# Substitutions in a minibinder against a VWA domain-containing protein

The target is a VWA domain-containing protein from Actinomycetes.

Target sequence: MNGIADDTRGGFDSFIAKERESDGETNVTLAQFDDRYELVYSSKPIVDVPSLVLEPRGMTALYDAVGRLVTEVGAELAALAEDDRPGSVTVLVMTDGHENASKEWTNTAVRELIASQERDYQWDFVFLGSNIDAVEVGADLGFARDKSMTYVSTTVGVTAAFDSVASYQDRKRAQVMGAPPARGFSESDRRRARGE

Starting binder sequence: QFYPKKDSNGKGDPKEIILLLGPSEFSFQDSEPLRKFLAAAYEALYNPNPKKKFEKLMKKYTGKVSEKEKKIMEKTVKKLLKKLQ

Predicted starting complex, target first:
């Protein structure tokens, strides 16, 4: 059993438990990737989300994974009647490697896709990276720098990273009409994610 | 694509949370001190004085890692300093 896989499972499960306690309805879509892409489940009610099961490792086709996820899940959500659509969409991308295997999507295409989803469709994108410069890699993909964060691949770092995302979700839930957009990751978030 | 329904009473209910998880097998056979060093080094690029921060990190972690891992730390700092130029 891989220690990093255990840390990610624990962090994910804790995040889901915390989000499950929040007011309102939440649906979760989970996809995993290496050089391949797998949509594990779509729009599952959070009360039904099982413990995370991580698949075997491979290379990192990050651009292809983001492109396919946004396109396919976006199409599924667009097929819903307006009254059945979610009121908000947050995409969390978490990886511990640089892009090295994509065959269909370019960096530019992903950047344009993310920009359009944020601008025209109000999707929110958050990037967590281990063993990479997540702020730089996220920026290159079109993620906002304050919503990109590097974490250490330890139980403490992964847990802190997920806690920071949950706190960000809380800030969005508390946001009132007319207020500035909720702030992303603070320096305190970043210190905790790097194990300080 | 689609526009989420407007949040008038439910503040974006239902919320859709989409997680895209990459492989965790890119973790190295690295000790916890080395992993902490690497995470801090990547963030140090954004410090007002990255060179001084790298020196502080090297001092903090050199005694906590193997000689092989120390070489990894040195190589990483060298690579990151080139990115500043």
């Amino acid at each position: 059993m891989n220690g990093i896989a255990d840390d990610t499972r624990g962090g994910f499960d804790s995040f889901i438990a915390k989000e499950r306690e929040s007011d309102g309805e939440t649906n979760v879509t989970l996809a995993q990737f290496d050089d391949r892409y797998e949509l594990v489940y779509s729009s599952k009610p959070i009360v039904d989300v099982p413990s995370l099961v991580l698949e075997p490792r491979g290379m990192t086709a990050l651009y292809d994974a983001v492109g396919r996820l946004v396109t396919e899940v976006g199409a599924e959500l667009a097929a819903l009647a307006e009254d059945d659509r979610p009121g908000s969409v947050t995409v969390l991308v978490m990886t511990d490697g640089h892009e090295n295997a994509s065959k269909e999507w370019t960096n530019t295409a992903v950047r344009e896709l993310i920009a359009s989803q944020e601008r025209d469709y109000q999707w929110d994108f958050v990037f967590l990276g281990s063993n990479i410069d997540a702020v730089e890699v996220g920026a290159d993909l079109g993620f906002a720098r304050d919503k990109s964060m590097t974490y250490v691949s330890t139980t403490v770092g992964v847990t802190a990273a997920f806690d920071s995302v949950a706190s960000y979700q809380d800030r969005k839930r508390a946001q009132v009409m007319g207020a500035p957009p909720a702030r992303g990751f603070s320096e305190s978030d970043r210190r905790r994610a790097r194990g300080e | 694509q689609f526009y989420p329904k407007k949040d008038s009473n439910g503040k974006g209910d239902p919320k859709e949370i989409i997680l895209l998880l990459g492989p965790s097998e890119f973790s190295f056979q690295d000790s916890e001190p080395l992993r902490k060093f690497l995470a801090a080094a990547y963030e140090a690029l954004y410090n007002p004085n990255p060179k001084k921060k790298f020196e502080k990190l090297m001092k903090k972690y050199t005694g906590k890692v193997s000689e092989k891992e120390k070489k990894i730390m040195e190589k990483t700092v060298k690579k990151l300093l080139k990115k500043l130029q």

Every structure and binding outcome here is computed, not measured.

## Mutant 1: F26→E

I'd call F26→E a predicted winner for binding the target. The starting binder has no reliable placement, whereas the mutant docks with E26, in its first helix, against target M1 and P56. Glutamate may suit a partly exposed site better than phenylalanine, though these contacts alone don't explain the gain. This mutant becomes the parent sequence, on which further substitutions are made.

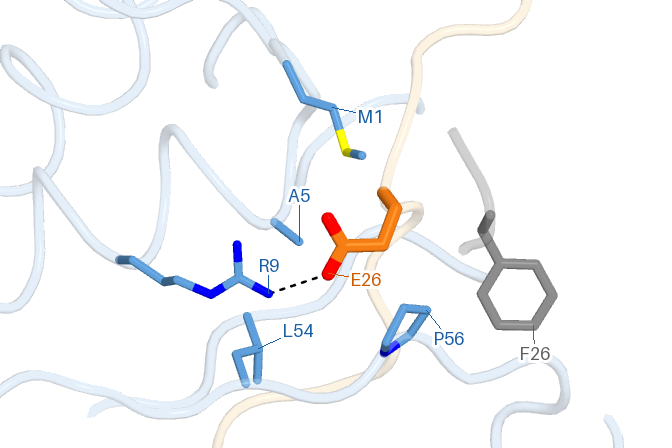
F26→E near target M1, R9 and P56, with the old binder laid onto the new pose, the old side chain gray, the new one orange and target residues blue. Throughout, dashed lines are the polar contacts of just the one model drawn; the text counts only contacts that most of the models share.

## Mutant 2: E25→N

Let's talk about E25→N. It makes little difference to predicted binding. Binder E25, in the first helix, shares a backbone hydrogen bond with target A5, while asparagine only grazes target I4, R57 and D96. The negative charge seems dispensable, and the parent sequence stays.

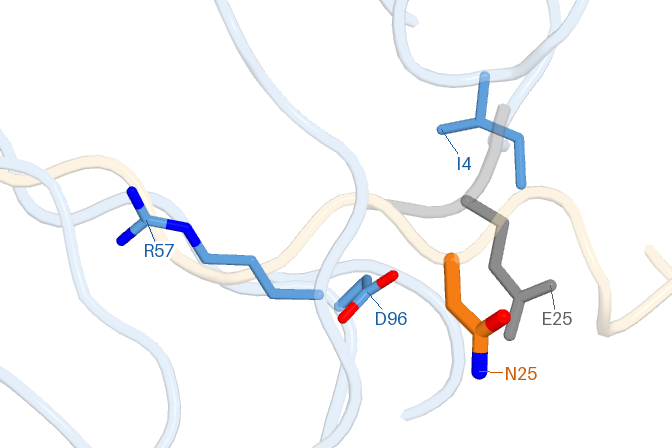
E25→N beside target I4, R57 and D96.

## Mutant 3: L21→A/R35→H

Per the predictions, L21→A/R35→H appears to compromise binding. L21, on the binder's strand, rests against target L30, L52 and M94, and R35, in its second helix, hydrogen-bonds to the backbone of target S153. The mutant cannot be placed reliably and is set aside. Alanine probably leaves a hydrophobic gap and histidine may fall short of the bond, but either could be responsible.

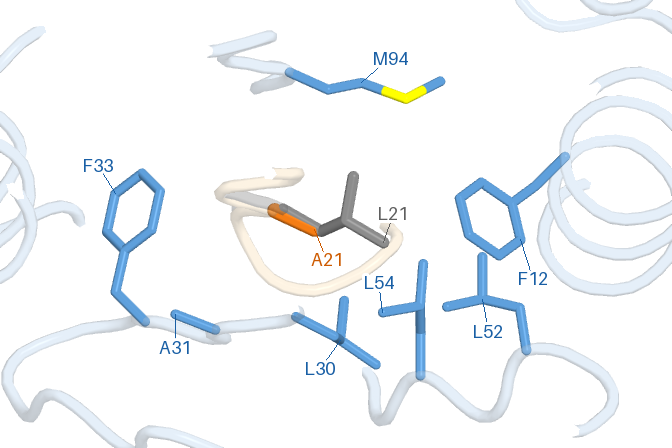
L21→A among target F12, L30, L52 and M94.

## Mutant 4: F2→Y/P23→H

For F2→Y/P23→H, the computed call is no real difference. Both sit in binder loops. Position 2 moves from target W123 to G74, A75 and Q117. Position 23 trades packing against target F33, D34 and R57 for T8, L54 and a backbone bond with R57. Binder S24 loses its bond to target R57 but gains bonds to D96. These exchanges may cancel out, and neither substitution is kept.

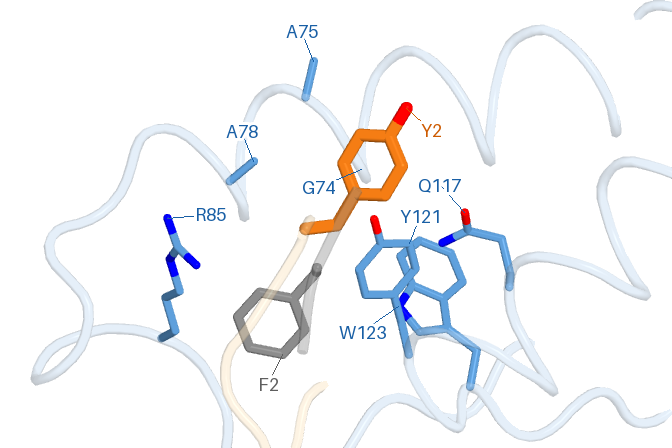
F2→Y near target G74, A75, Q117 and W123.

## Mutant 5: K11→E

One would expect the K11→E mutant to bind about as tightly as the parent sequence. Binder loop residue K11 leans on target V176, while glutamate finds no lasting partner. That contact probably contributes little, and the parent sequence stands.

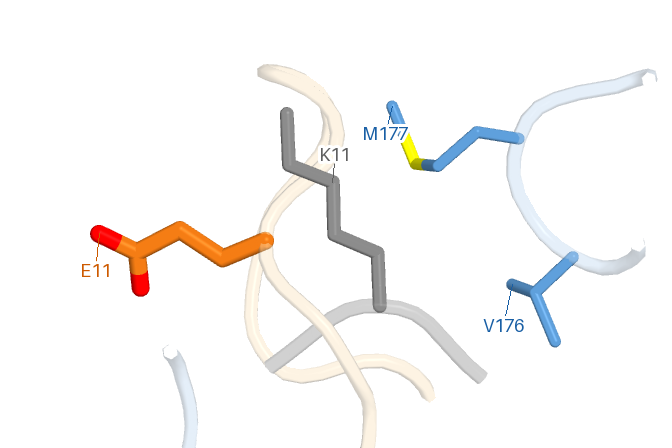
K11→E near target V176 and M177.

## Mutant 6: Y3→W/N9→D

Note that Y3→W/N9→D is expected to leave the complex about as stable as before. In the binder's opening loop, tryptophan still meets target Y121 but replaces tyrosine's hydrogen bond to target R85 with packing. Position 9 only brushes target V176 either way. This loop seems able to rearrange at little cost, and the pair is not adopted.

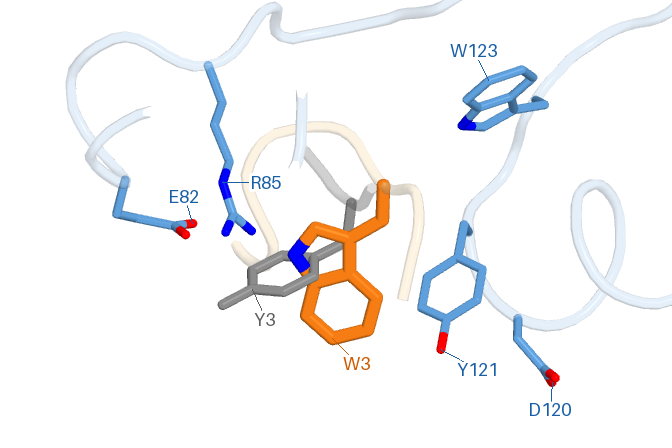
Y3→W beside target R85, Y121 and W123.

## Mutant 7: L45→F/K83→Q

I'd call L45→F/K83→Q a predicted loser for binding. L45, in the binder's second helix, hardly reaches target D133, while K83, in its fourth, forms a salt bridge with target E136. The mutant has no dependable docking and is dropped. Glutamine lacks the charge for that bridge, and phenylalanine might crowd its neighbours, but the two effects can't be separated.

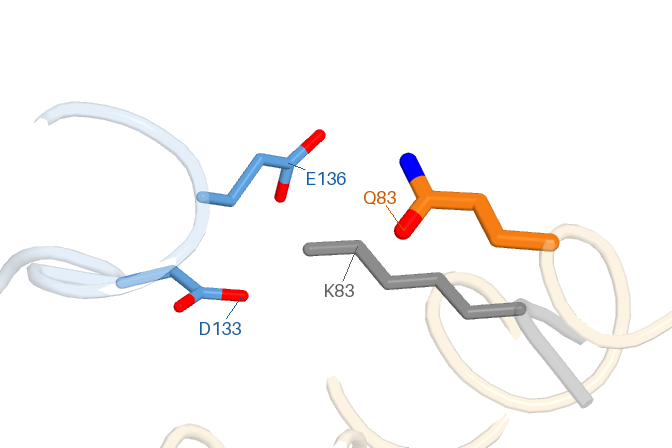
K83→Q near target D133 and E136.

## Mutant 8: L20→F/E43→I

Let's talk about L20→F/E43→I. It badly hurts predicted binding. Binder strand residue L20 nestles among target A31, F33, A65, V66, L69 and V93. Binder E43, in the second helix, forms a salt bridge with target R190 and hydrogen-bonds to the backbone of T150. Phenylalanine may overfill the pocket, and isoleucine can make neither polar interaction. No convincing complex emerges, so the parent sequence stays.

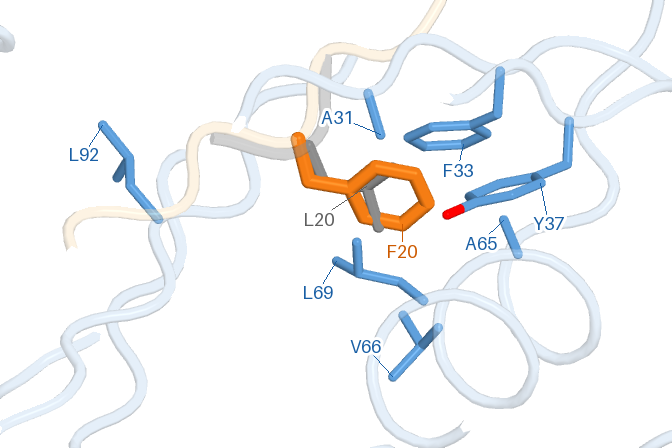
L20→F among target A31, F33, A65, V66 and L69.

## Mutant 9: E16→S/L19→Y

Per the predictions, E16→S/L19→Y appears to compromise binding severely. Both lie on the binder's strand, whose backbone pairs with target strands on either side. E16 hydrogen-bonds to target T29 and S43, and L19 fits against target F12 and L92. Serine may be too short, and tyrosine too large and polar. The mutant loses its defined placement and is discarded.

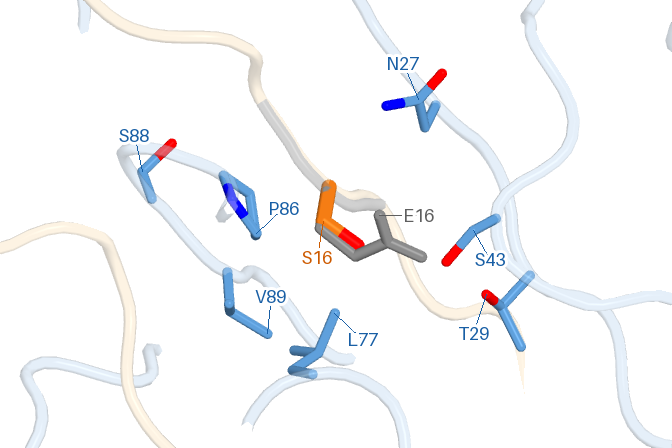
E16→S near target N27, T29, S43 and P86.

## Mutant 10: D13→N

For D13→N, the modelled call is about even. Binder loop residue D13 skims target E25 and G87, whereas asparagine, which can donate hydrogen bonds, engages the backbone of target D83 and R85. Meanwhile binder K5 and K6 lose their bonds to target D83 and E82, perhaps offsetting the gain. The substitution is not carried forward.

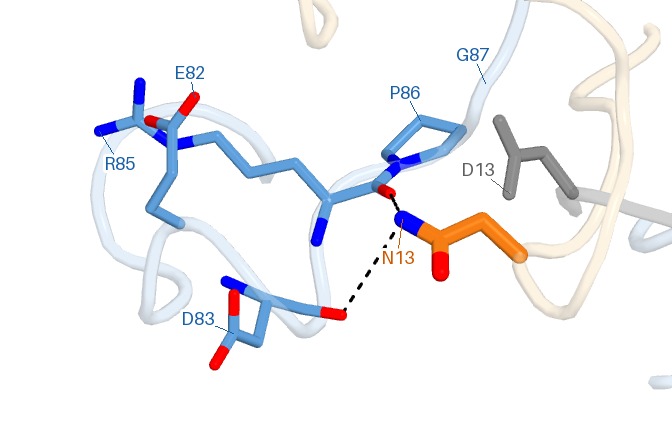
D13→N beside target D83, R85 and G87.

## Mutant 11: E16→N

One would expect the E16→N mutant to bind about as well as the parent sequence, which is retained. Asparagine loses the hydrogen bond to target T29 but bonds to N27 and S43, and preserves backbone pairing with target S88 and T90. This strand position apparently needs no charge. That casts suspicion on L19→Y in mutant 9, although serine was never tested alone.

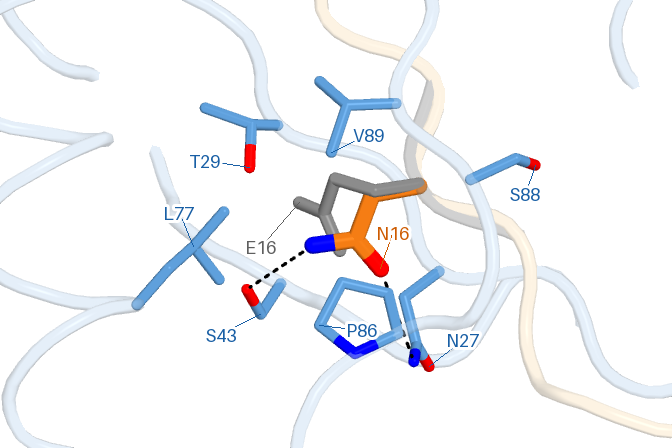
E16→N near target N27, T29, S43 and S88.

## Mutant 12: L20→F

Note that L20→F alone is expected to weaken the complex. Leucine's fit against target A65, V66, L69 and their neighbours gives way to an uncertain placement, so leucine stays. Both side chains are hydrophobic, which points to size or shape as the problem. The loss is milder than in mutant 8, suggesting that E43→I adds a cost there.

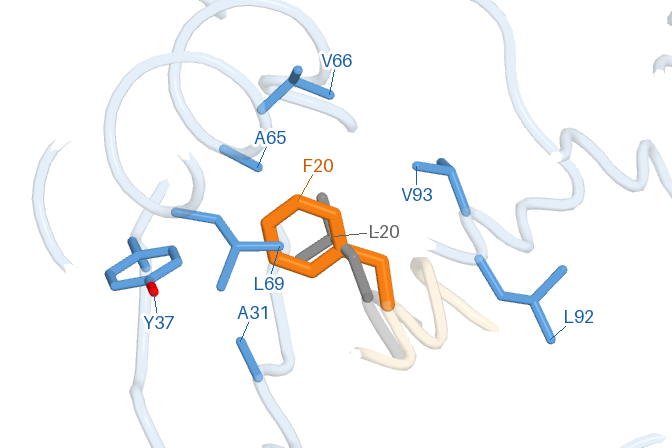
L20→F among target A65, V66, L69 and V93.

## Mutant 13: K11→G/A39→V

I'd call K11→G/A39→V a loser for modelled binding. Binder K11 touches target V176, and A39, in the second helix, tucks against target V152 and R194. The mutant finds no clear placement and is rejected. Since mutant 5 gives up the V176 contact harmlessly, crowding by the branched valine is plausible, though glycine could also loosen the loop.

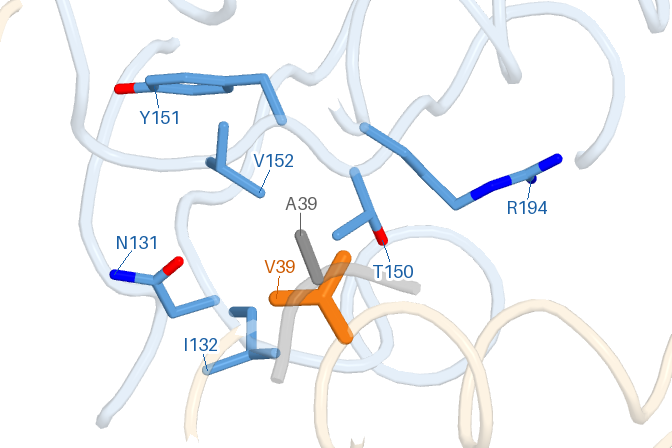
A39→V near target T150, V152 and R194.

## Mutant 14: F2→E/S27→Y

Let's talk about F2→E/S27→Y. It hurts predicted binding. Binder F2 lies against target W123, but glutamate only grazes target R85 and Y121. In the first helix, S27 scarcely meets target G3, whereas tyrosine presses against M1 and G3. Binder Y3, K6 and S24 lose hydrogen bonds, although E25 gains one. Lost aromatic packing or added bulk could explain the decline, and neither substitution is kept.

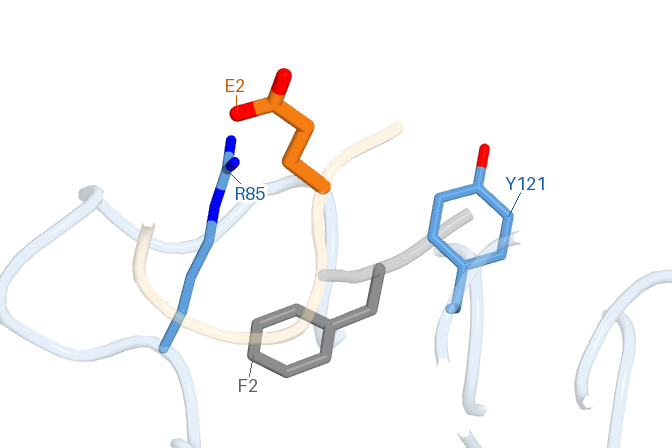
F2→E near target R85 and Y121, with the old binder laid onto the new pose.

## Mutant 15: F28→E/D30→M

Per the predictions, F28→E/D30→M appears to boost binding greatly. F28, in the binder's first helix, contacts target N2, G3, I4 and S153, and glutamate keeps only I4. In the following loop, D30 has no stable partner, but methionine settles against target N131.

Nearby, binder S24 lets go of target A5 and R57, while binder S27 gains hydrogen bonds to target D96 and N131. The benefit may therefore come from reseating the whole segment, and neither substitution can take sole credit. This mutant becomes the parent sequence.

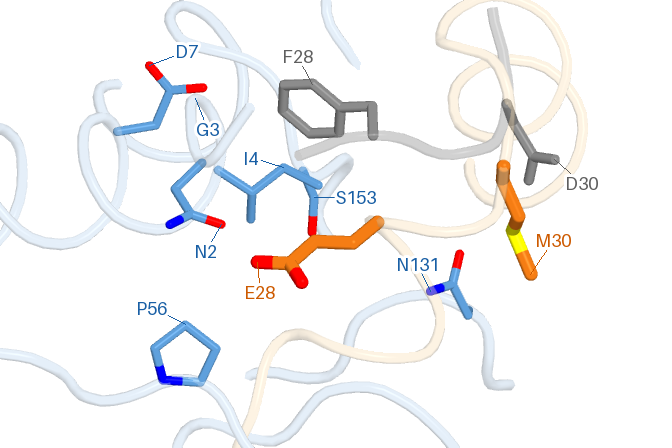
F28→E/D30→M near target N2, G3, I4, N131 and S153.

## Mutant 16: K15→S

For K15→S, the predicted call is no appreciable change. On the binder's strand, serine exchanges lysine's contact with target R173 for a hydrogen bond to target S88. Backbone pairing with target E25 and N27 survives and probably matters more than the side chain. Lysine is retained.

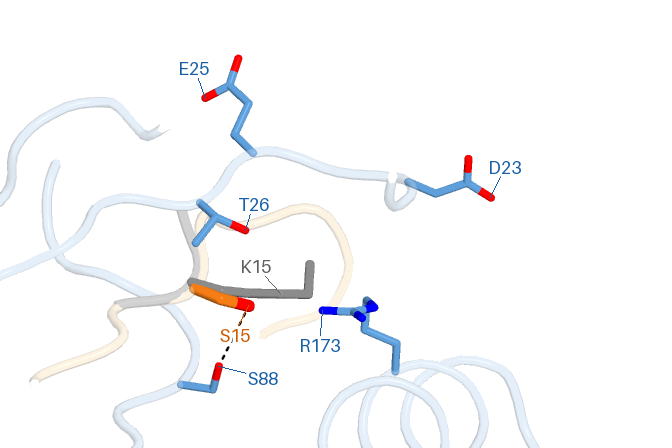
K15→S beside target E25, S88 and R173.

## Mutant 17: Y42→Q

One would expect the Y42→Q mutant to bind far more weakly than the parent sequence. Y42, in the binder's second helix, lies across target N131, I132 and D133, and with glutamine the binder has no trustworthy placement. A flexible amide presumably cannot replace the ring's broad packing surface, so tyrosine stays.

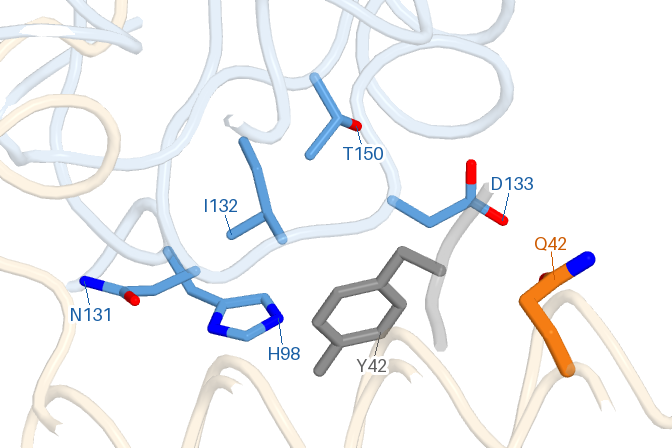
Y42→Q near target N131, I132 and D133, with the mutant laid onto the earlier design's pose.

## Mutant 18: Y3→L

Note that Y3→L is expected to leave the strength of the complex essentially unchanged. Leucine rests against target Y121 as tyrosine does, so this binder loop position seems not to require a ring. The parent sequence is kept.

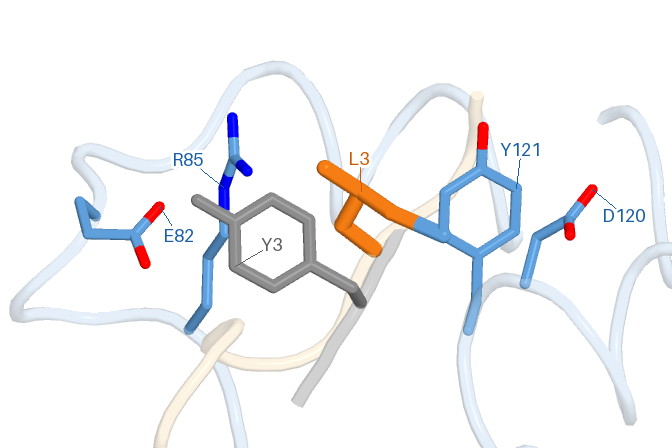
Y3→L near target R85, D120 and Y121.

## The resulting design

The best design overall is mutant 15, which carries F26→E/F28→E/D30→M. Its interface is confidently modelled, and it is predicted to bind far better than the starting binder.

Final binder sequence: QFYPKKDSNGKGDPKEIILLLGPSEESEQMSEPLRKFLAAAYEALYNPNPKKKFEKLMKKYTGKVSEKEKKIMEKTVKKLLKKLQ

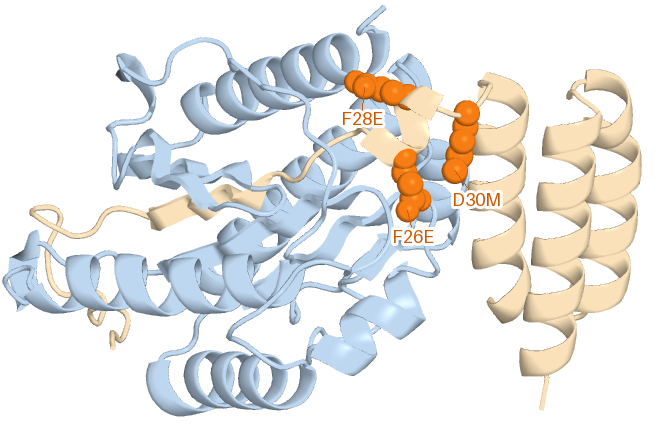
The final complex, with the target pale blue, the binder pale orange and side chains that differ from the start as orange spheres.

## What this target wants from a binder

The predictions favor a binder strand, residues 15 to 21, paired between two target strands and offering aliphatic side chains from I17 to L21. Leucine is preferred over phenylalanine at position 20, and double mutants caution against enlarging L19 or shrinking L21. Positions 15 and 16 accept some other polar residues that preserve the backbone pairing.

In the binder's second helix, they favor tyrosine at 42 against target N131 to D133. Less certainly, since the evidence comes from paired substitutions, they favor arginine at 35, a small residue at 39, and salt bridges from binder E43 to target R190 and from the fourth helix's K83 to target E136.

Around the binder's first helix, they favor glutamate over phenylalanine at 26, and glutamate at 28 together with methionine at 30, with S27 hydrogen-bonding to target D96 and N131. The opening loop tolerates several substitutions, but none improves predicted binding. The main things to avoid are resizing the strand's buried leucines, removing the ring at 42 and stripping the charges that form salt bridges.